The target is a HEPN domain-containing protein from Archaea.

Target sequence: MNERIKRPDTKNALSIVNAAERELNYTLKLPVNEESAFNVIRNIYECFRMLGDARLVSKGINSQDHIEQIKELETIQVKTDRPIKLINALRRIRHNINYYGYIPSKAEAEDAISIAKACFSPILESIREEMK

Starting antibody Fv, numbered sequentially along each chain: VH: QVQLVESGGGVVQPGRSLRLSCAASGFTFSKSVMHWVRQAPGKGLEWVAVIIQKGDKKYSVDSVKGRFTISRDNSKNTLFLQMNSLRAEDTAVYYCAKLSQPGITEPGMDVWGQGTTVTVSS VL: QSVLTQPPSVSAAPGQKVTISCSGSSSIIRDNFLSWYQQLPGTAPKLLIYDDDDRASGIPDRFSGSKSGTSTTLGITGLQTGDEADYYCGTEIVDKPRTVFGGGTKLTVL

Predicted starting complex, target first:
């Protein structure tokens, strides 16, 4: 039966995690060039934000604060091939793209992809394990 | 050699105007985010303004808003700071600085000019 | 009003270690990447540390950065008289793309 919204919402959290995984898998298949770079970076950022949001939702916390959502991932104790703190750099670049029209390079998009490949699956699996 | 050279400083009376220039060389200027930073005599660093690659977005510290305008000419590899309605408090060394290295993880002003001095006094 | 607070001065003898602190609110320190700059007398600032603890190109490993809670710290070991300078922490404020510097710390090597 439905005990609502004042409690951890594992079903909703898992749905968000699954959506983030699907979106990242799609994003990693896109061509990467100077024209696509800003969309690749924004999409990768959104996938990580969704993982942070899912973790908060699994704890019964509704947050609309992107800083809080991204920082939630930095508390996860899991081994990754690149430091998890680099995810916050994605939030900064995405902010500059959206509000200042910053034009990222192909190299910046390739770096965002490298961060995603190094960090996303370990974080996702840690979050899934927490919800078991 | 990555290099930034400021010019256009001088001694001016309050209420007057100056335009500072920053000549860039040794890197692709049009792909770099550029800053102005100032330092009053005996004081610390104060960020003044930033302009993105195309120049269509810019931001400045509140104390100079409406008086100072950052701009760039990518065809001449030159950054500018137009300073109007100058006050004694604007007396400082003005540095231009380059933000950006390739890669998402290198925030920081990695190249600085040697500065140009602006003195506002009667 | 600086959101980043540094001690006005520190001193140590040649060969010793010194640390310089940079304090702010937990959200400012937690949420942003911090940089450190060295300004030798009469010269422009020079980037030492970016992303909290990464050394800029050409910076020797006796310079280090660290971060905890409400502060970030520049560490300098094996002090030399040429290290006598002003040191500034700085950060780009996320959600308001601008840069903020601390008030600066004068290092004296005695």
């Amino acid at each position: 039966m439905n005990e609502r919204i004042k409690r951890p919402d594992t079903k909703n959290a898992l749905s968000i995690v699954n959506a983030a995984e699907r979106e990242l898998n799609y994003t990693l298949k896109l061509p990467v060039n100077e024209e696509s770079a800003f969309n690749v970076i924004r999409n990768i950022y959104e996938c990580f934000r969704m993982l942070g949001d899912a973790r908060l939702v699994s704890k019964g916390i509704n947050s609309q604060d992107h800083i809080e959502q991204i920082k939630e991932l930095e508390t996860i104790q899991v081994k990754t091939d690149r430091p998890i703190k680099l995810i916050n750099a994605l939030r900064r670049i995405r902010h500059n793209i959206n509000y200042y029209g910053y034009i990222p390079s192909k190299a910046e998009a390739e770096d965002a992809i490298s961060i995603a490949k190094a960090c996303f699956s370990p974080i996702l699996e840690s979050i899934r394990e927490e919800m078991k | 050699q990555v290099q930034l050279v400021e010019s256009g400083g001088g001694v001016v009376q309050p209420g007057r105007s100056l335009r500072l220039s920053c000549a860039a060389s040794g890197f692709t200027f049009s792909k770099s985010v550029m800053h102005w930073v100032r330092q009053a005599p005996g004081k610390g660093l104060e960020w003044v303004a930033v302009i993105i690659q195309k120049g269509d977005k810019k931001y400045s510290v509140d104390s100079v808003k409406g008086r100072f305008t950052i701009s760039r000419d990518n065809s001449k590899n030159t950054l500018f700071l137009q300073m109007n309605s100058l006050r004694a408090e604007d007396t400082a060394v003005y540095y231009c600085a380059k933000l950006s290295q390739p890669g998402i993880t290198e925030p920081g002003m990695d190249v600085w000019g040697q500065g140009t001095t602006v003195t506002v006094s009667s | 009003q600086s959101v980043l607070t540094q001690p006005p001065s520190v001193s140590a003898a040649p060969g010793q270690k010194v640390t310089i602190s940079c304090s702010g609110s937990s959200s400012i320190i937690r949420d942003n990447f911090l940089s450190w700059y060295q300004q030798l007398p009469g010269t422009a600032p020079k980037l030492l540390i970016y992303d909290d603890d990464d050394r800029a190109s050409g910076i020797p490993d006796r310079f280090s950065g660290s971060k905890s809670g409400t502060s970030t710290t520049l560490g300098i070991t094996g002090l030399q008289t040429g290290d006598e300078a002003d040191y500034y922490c700085g950060t780009e404020i996320v959600d308001k793309p601008r840069t903020v510097f601390g008030g600066g710390t004068k290092l004296t090597v005695l």

All structures and outcomes here are computed predictions, not measurements, and real binding may differ.

## Design 1

Problem: Does VH I104K/VL R30K gain or lose predicted affinity relative to the start?

Solution: It loses a great deal. VH I104 nestles against target A89, I93, D111 and A112, with a backbone hydrogen bond to D111, while VL R30 contacts target K71. The variant cannot be placed reliably. Lysine probably suits that largely hydrophobic pocket poorly, though either edit could be responsible. The start remains the working design.

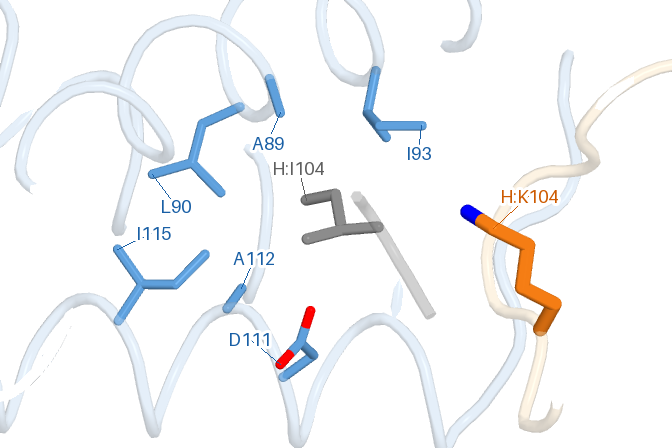
VH I104K, overlaid on the earlier pose, near target A89, I93 and D111, with the old side chain gray, the new one orange and target residues blue. In every panel, a dashed line is a polar contact in that particular model; some don't hold up in repeat predictions, and the text doesn't count them.

## Design 2

Problem: Is VL D31T/VL V94G an upgrade?

Solution: No, a predicted downgrade. VL D31 rests against target I67, and VL V94 grazes target R91. The variant's binding position is uncertain. Losing a charge, or loosening a loop with glycine, might be the cause.

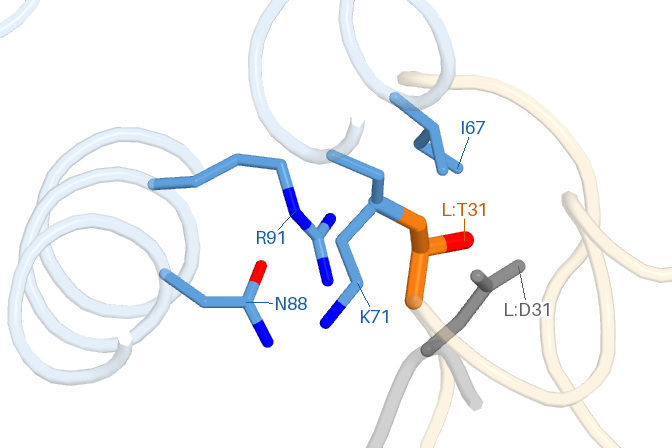
VL D31T with target I67, K71, N88 and R91.

## Design 3

Problem: Does VH T105W/VH P107R/VL V94S improve or worsen binding?

Solution: It worsens predicted binding. VH T105 and P107 lie against target L86 and R92 respectively, and VL V94 brushes target R91. No dependable pose emerges after the edits. Tryptophan may crowd the interface, and arginine may repel target R92.

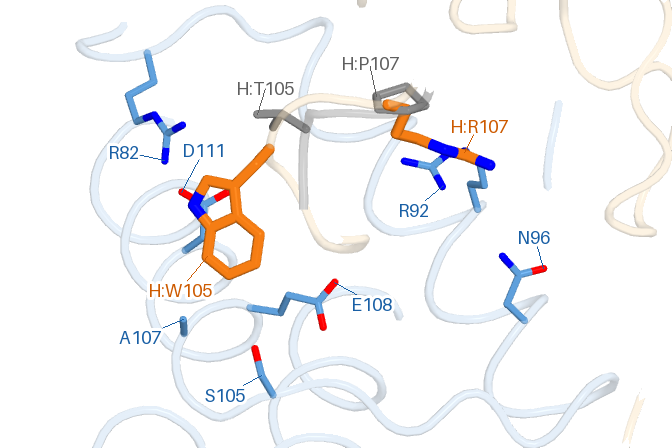
VH T105W/VH P107R, overlaid on the earlier pose, with target R82, R92, E108 and D111.

## Design 4

Problem: How does predicted affinity change with VH Y59L/VL I93D?

Solution: It rises, and both edits enter the working design. VH L59 keeps the tyrosine's contact with target Y100. VL I93 had no stable partner, whereas aspartate just reaches target R92, plausibly helped by their opposite charges.

Elsewhere, VH Q101 meets target Y102, VH I104 reaches target E108, and VL D31 forms a salt bridge with target K71. VH P107 leaves target R92, and VL F33 leaves target N88. Neither edit can take sole credit.

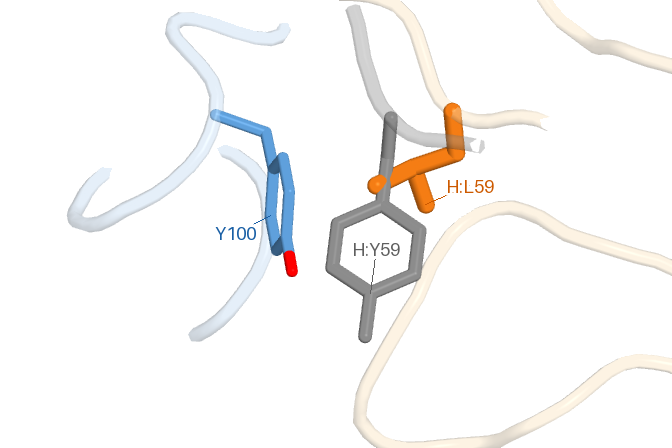
VH Y59L beside target Y100.

## Design 5

Problem: Would ordering VH K57R/VL F33R give me a better binder?

Solution: No, expect a much worse one. VH K57 leans on target Y100, and VL F33 lightly touches target K85 and A89. The new contacts are too uncertain to read, but arginine beside target K85 could bring repulsion.

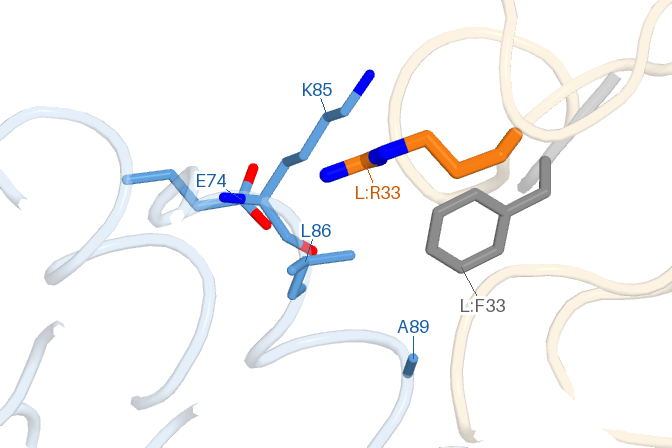
VL F33R with target E74, K85, L86 and A89.

## Design 6

Problem: Does VH Q53I/VL V94L gain or lose affinity?

Solution: It is predicted to lose heavily. VH Q53 contacts target Y102 and hydrogen-bonds to the backbone of target I103, while VL V94 skims target R91 and R92. The variant has no convincing placement. Isoleucine's side chain cannot make that hydrogen bond, though the larger leucine may also matter.

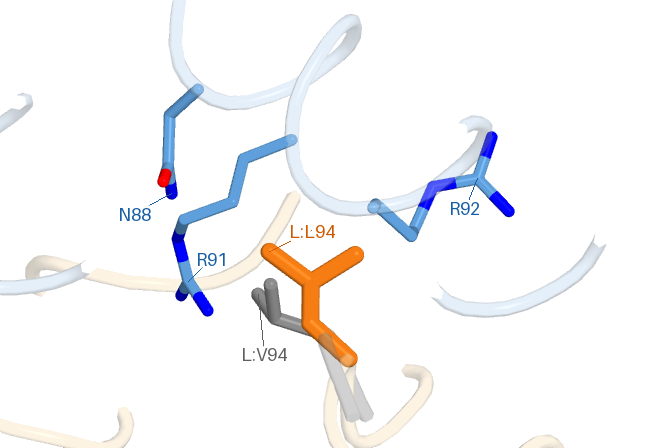
VL V94L, overlaid on the earlier pose, with target N88, R91 and R92.

## Design 7

Problem: Is VH T105M/VH P107D an upgrade?

Solution: No, it is modelled as a downgrade. VH T105 now only grazes target L86 and D111, and VH P107 has no lasting contact. With the variant's pose unresolved, contacts explain little. Proline may help hold this loop, CDR-H3, in shape.

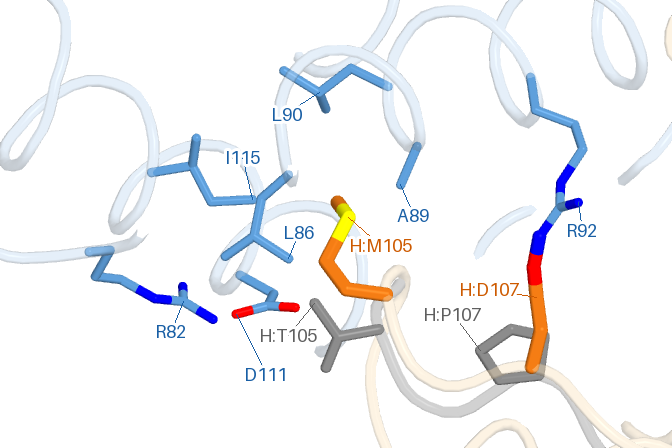
VH T105M/VH P107D with target L86, R92 and D111.

## Design 8

Problem: Does VH L59Y/VH Q101H/VL V94E improve or worsen binding?

Solution: It worsens predicted binding sharply. VH L59 contacts target Y100, VH Q101 hydrogen-bonds to target Y102, and VL V94 brushes target R91 and R92. The variant finds no reliable fit. Since VH Y59 was accommodated at the start, suspicion leans toward the other edits. Histidine, for instance, may not reproduce glutamine's hydrogen-bond geometry.

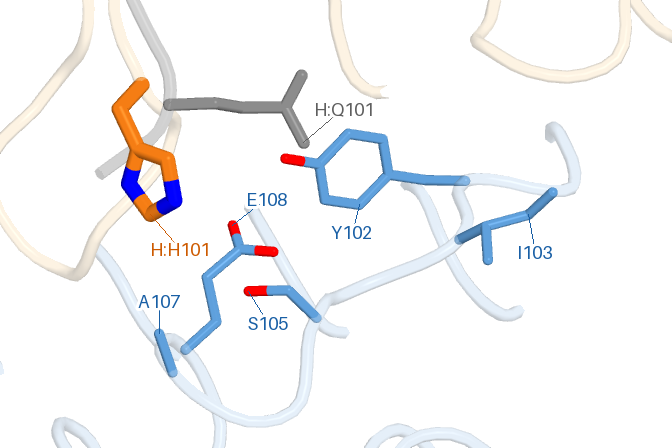
VH Q101H with target Y102, I103, S105 and E108.

## Design 9

Problem: What happens to predicted affinity with VL D95G/VL P97V?

Solution: It falls steeply. VL D95 makes a backbone hydrogen bond with target H95, and VL P97 sits against target Y100. Where the variant would sit is unclear. Adding glycine while removing proline may leave CDR-L3 too flexible to hold those contacts.

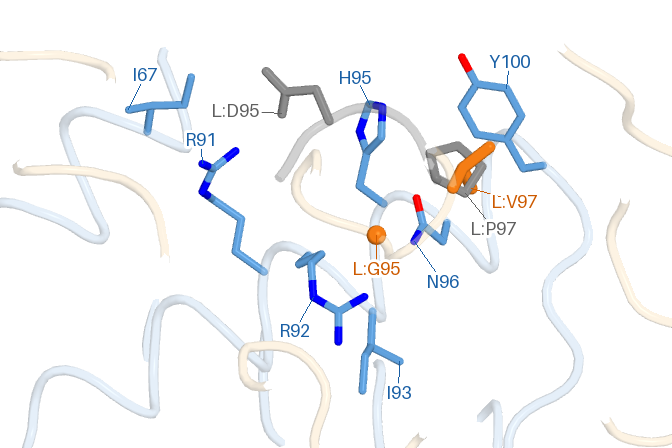
VL D95G/VL P97V, overlaid on the earlier pose, with target R91, H95 and Y100.

## Design 10

Problem: Would VL F33P/VL D95F give me a better binder?

Solution: No, a worse one is predicted. Proline gives up the light contact of VL F33 with target K85 and A89. At VL 95, phenylalanine trades a backbone hydrogen bond with target H95 for contact with target I67. The new hydrophobic contact apparently does not cover the losses.

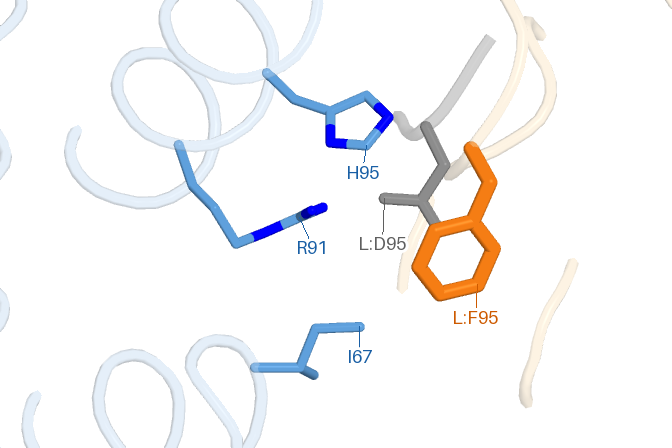
VL D95F with target I67, R91 and H95.

## Design 11

Problem: Does VH I52S/VH I104V gain or lose affinity?

Solution: It gains predicted affinity, and both edits are kept. VH S52 still grazes target Y100 and G101 but no longer Y102. VH V104 stays in the pocket around target A89, L90 and I93, keeps the backbone bond to target D111, and touches target A112 instead of I115. Smaller side chains may seat more easily, but these modest shifts do not clearly explain the gain.

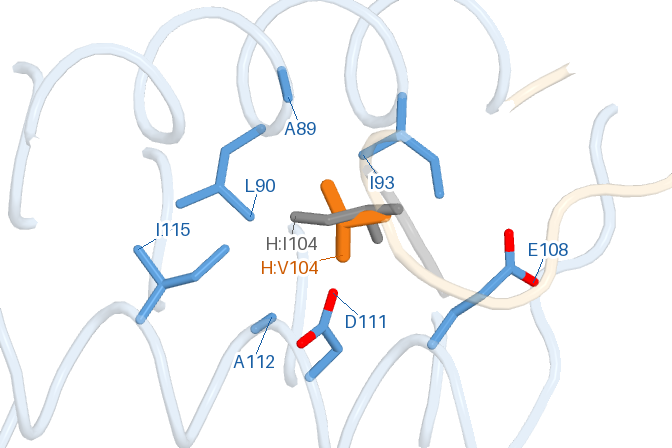
VH I104V with target A89, L90, I93, D111, A112 and I115.

## Design 12

Problem: Is VL E92Q/VL V94L an upgrade?

Solution: No, a large predicted downgrade. Both original residues lightly touch target R92, with VL V94 also near target R91, and the variant yields no trustworthy pose. VL V94L has now appeared in two large losses, which makes it a suspect, although removing a negative charge could also contribute.

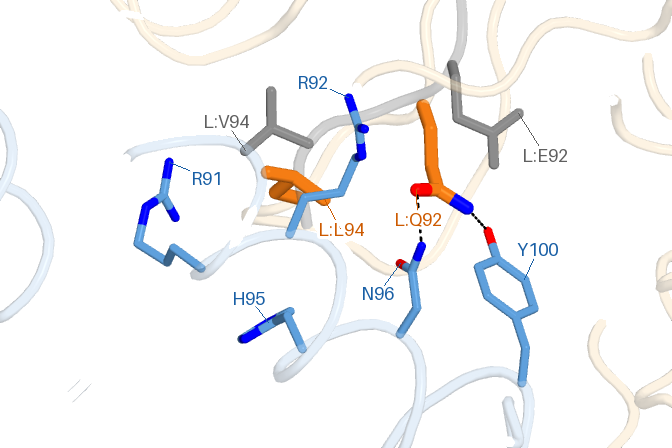
VL E92Q/VL V94L with target R91, R92, H95 and N96.

## Design 13

Problem: Does VH P102K/VH E106L/VL E92Q improve or worsen binding?

Solution: It improves predicted binding greatly, and all three edits join the working design. Neither VH position had a consistent contact before. Now VH K102 brushes target A107, and VH L106 settles against target I93 and Y102. VL Q92 turns a glancing contact with target R92 into a backbone hydrogen bond.

Nearby, VH Q101 gains contact with target E108 and a hydrogen bond to the backbone of target I103. VH T105 gains a backbone bond to target R92, and VL R30 no longer sits near the like-charged target K71.

Leucine plausibly suits the hydrophobic patch better than glutamate, but no edit is isolated. VL E92Q is evidently tolerated in this company, which adds to the suspicion of VL V94L.

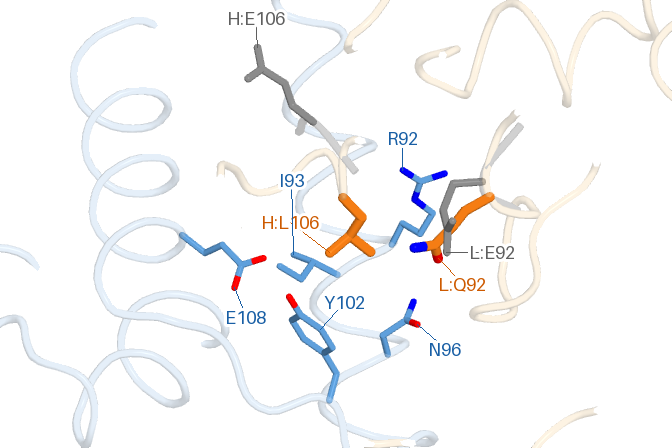
VH E106L/VL E92Q with target R92, I93 and Y102, the earlier binder overlaid on the variant's pose.

## Design 14

Problem: How does predicted affinity respond to VH V104I/VL K96S?

Solution: It holds about steady, so the working design is unchanged. Isoleucine adds contacts with target A89, E108 and I115 and a backbone bond to target R92. VL S96 rests on target Y100, where lysine only skimmed target N96 and Y100.

VH Q101 and T105 also pick up contacts, but VH T105 loses its bond to target R92, and VH L106 leaves target I93 and Y102. The gains and losses seem to cancel.

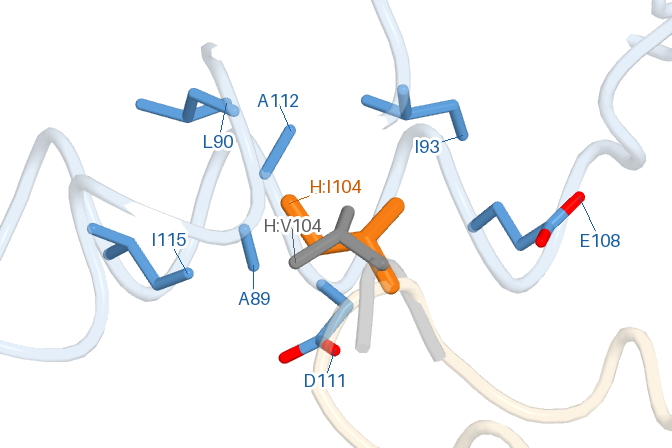
VH V104I with target A89, L90, I93, E108, D111 and I115.

## What this target wants

The best design overall is design 13, predicted to bind far better than the start. It carries VH I52S/Y59L/P102K/I104V/E106L and VL E92Q/I93D.

Final sequence: VH: QVQLVESGGGVVQPGRSLRLSCAASGFTFSKSVMHWVRQAPGKGLEWVAVISQKGDKKLSVDSVKGRFTISRDNSKNTLFLQMNSLRAEDTAVYYCAKLSQKGVTLPGMDVWGQGTTVTVSS VL: QSVLTQPPSVSAAPGQKVTISCSGSSSIIRDNFLSWYQQLPGTAPKLLIYDDDDRASGIPDRFSGSKSGTSTTLGITGLQTGDEADYYCGTQDVDKPRTVFGGGTKLTVL

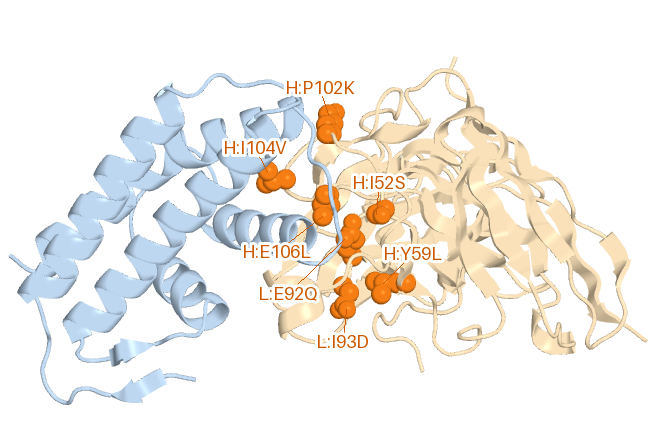
The final complex, with the target pale blue, the binder pale orange and side chains that differ from the start as orange spheres.

The predictions favor aliphatic side chains in CDR-H3: valine or isoleucine at VH 104 for the pocket lined by target L90, I93 and A112, and leucine at VH 106 against target I93 and Y102. VH V33 also covers target Y102, while VH K57, VH L59 and VL P97 surround target Y100.

Around that core, they favor hydrogen bonds. Glutamines at VH 53 and 101 engage the backbone of target I103, and VH T105, VL N32 and VL Q92 engage target R92. Aspartates at VL 52 and 95 pair with target K85 and R91 respectively.

The predictions lean against a charge at VH 104, arginine or proline at VL 33, larger residues at VH 105, and replacing VH P107, VL V94, VL D95 or VL P97. Each of these edits came alongside others, so the warnings are inferences from combinations.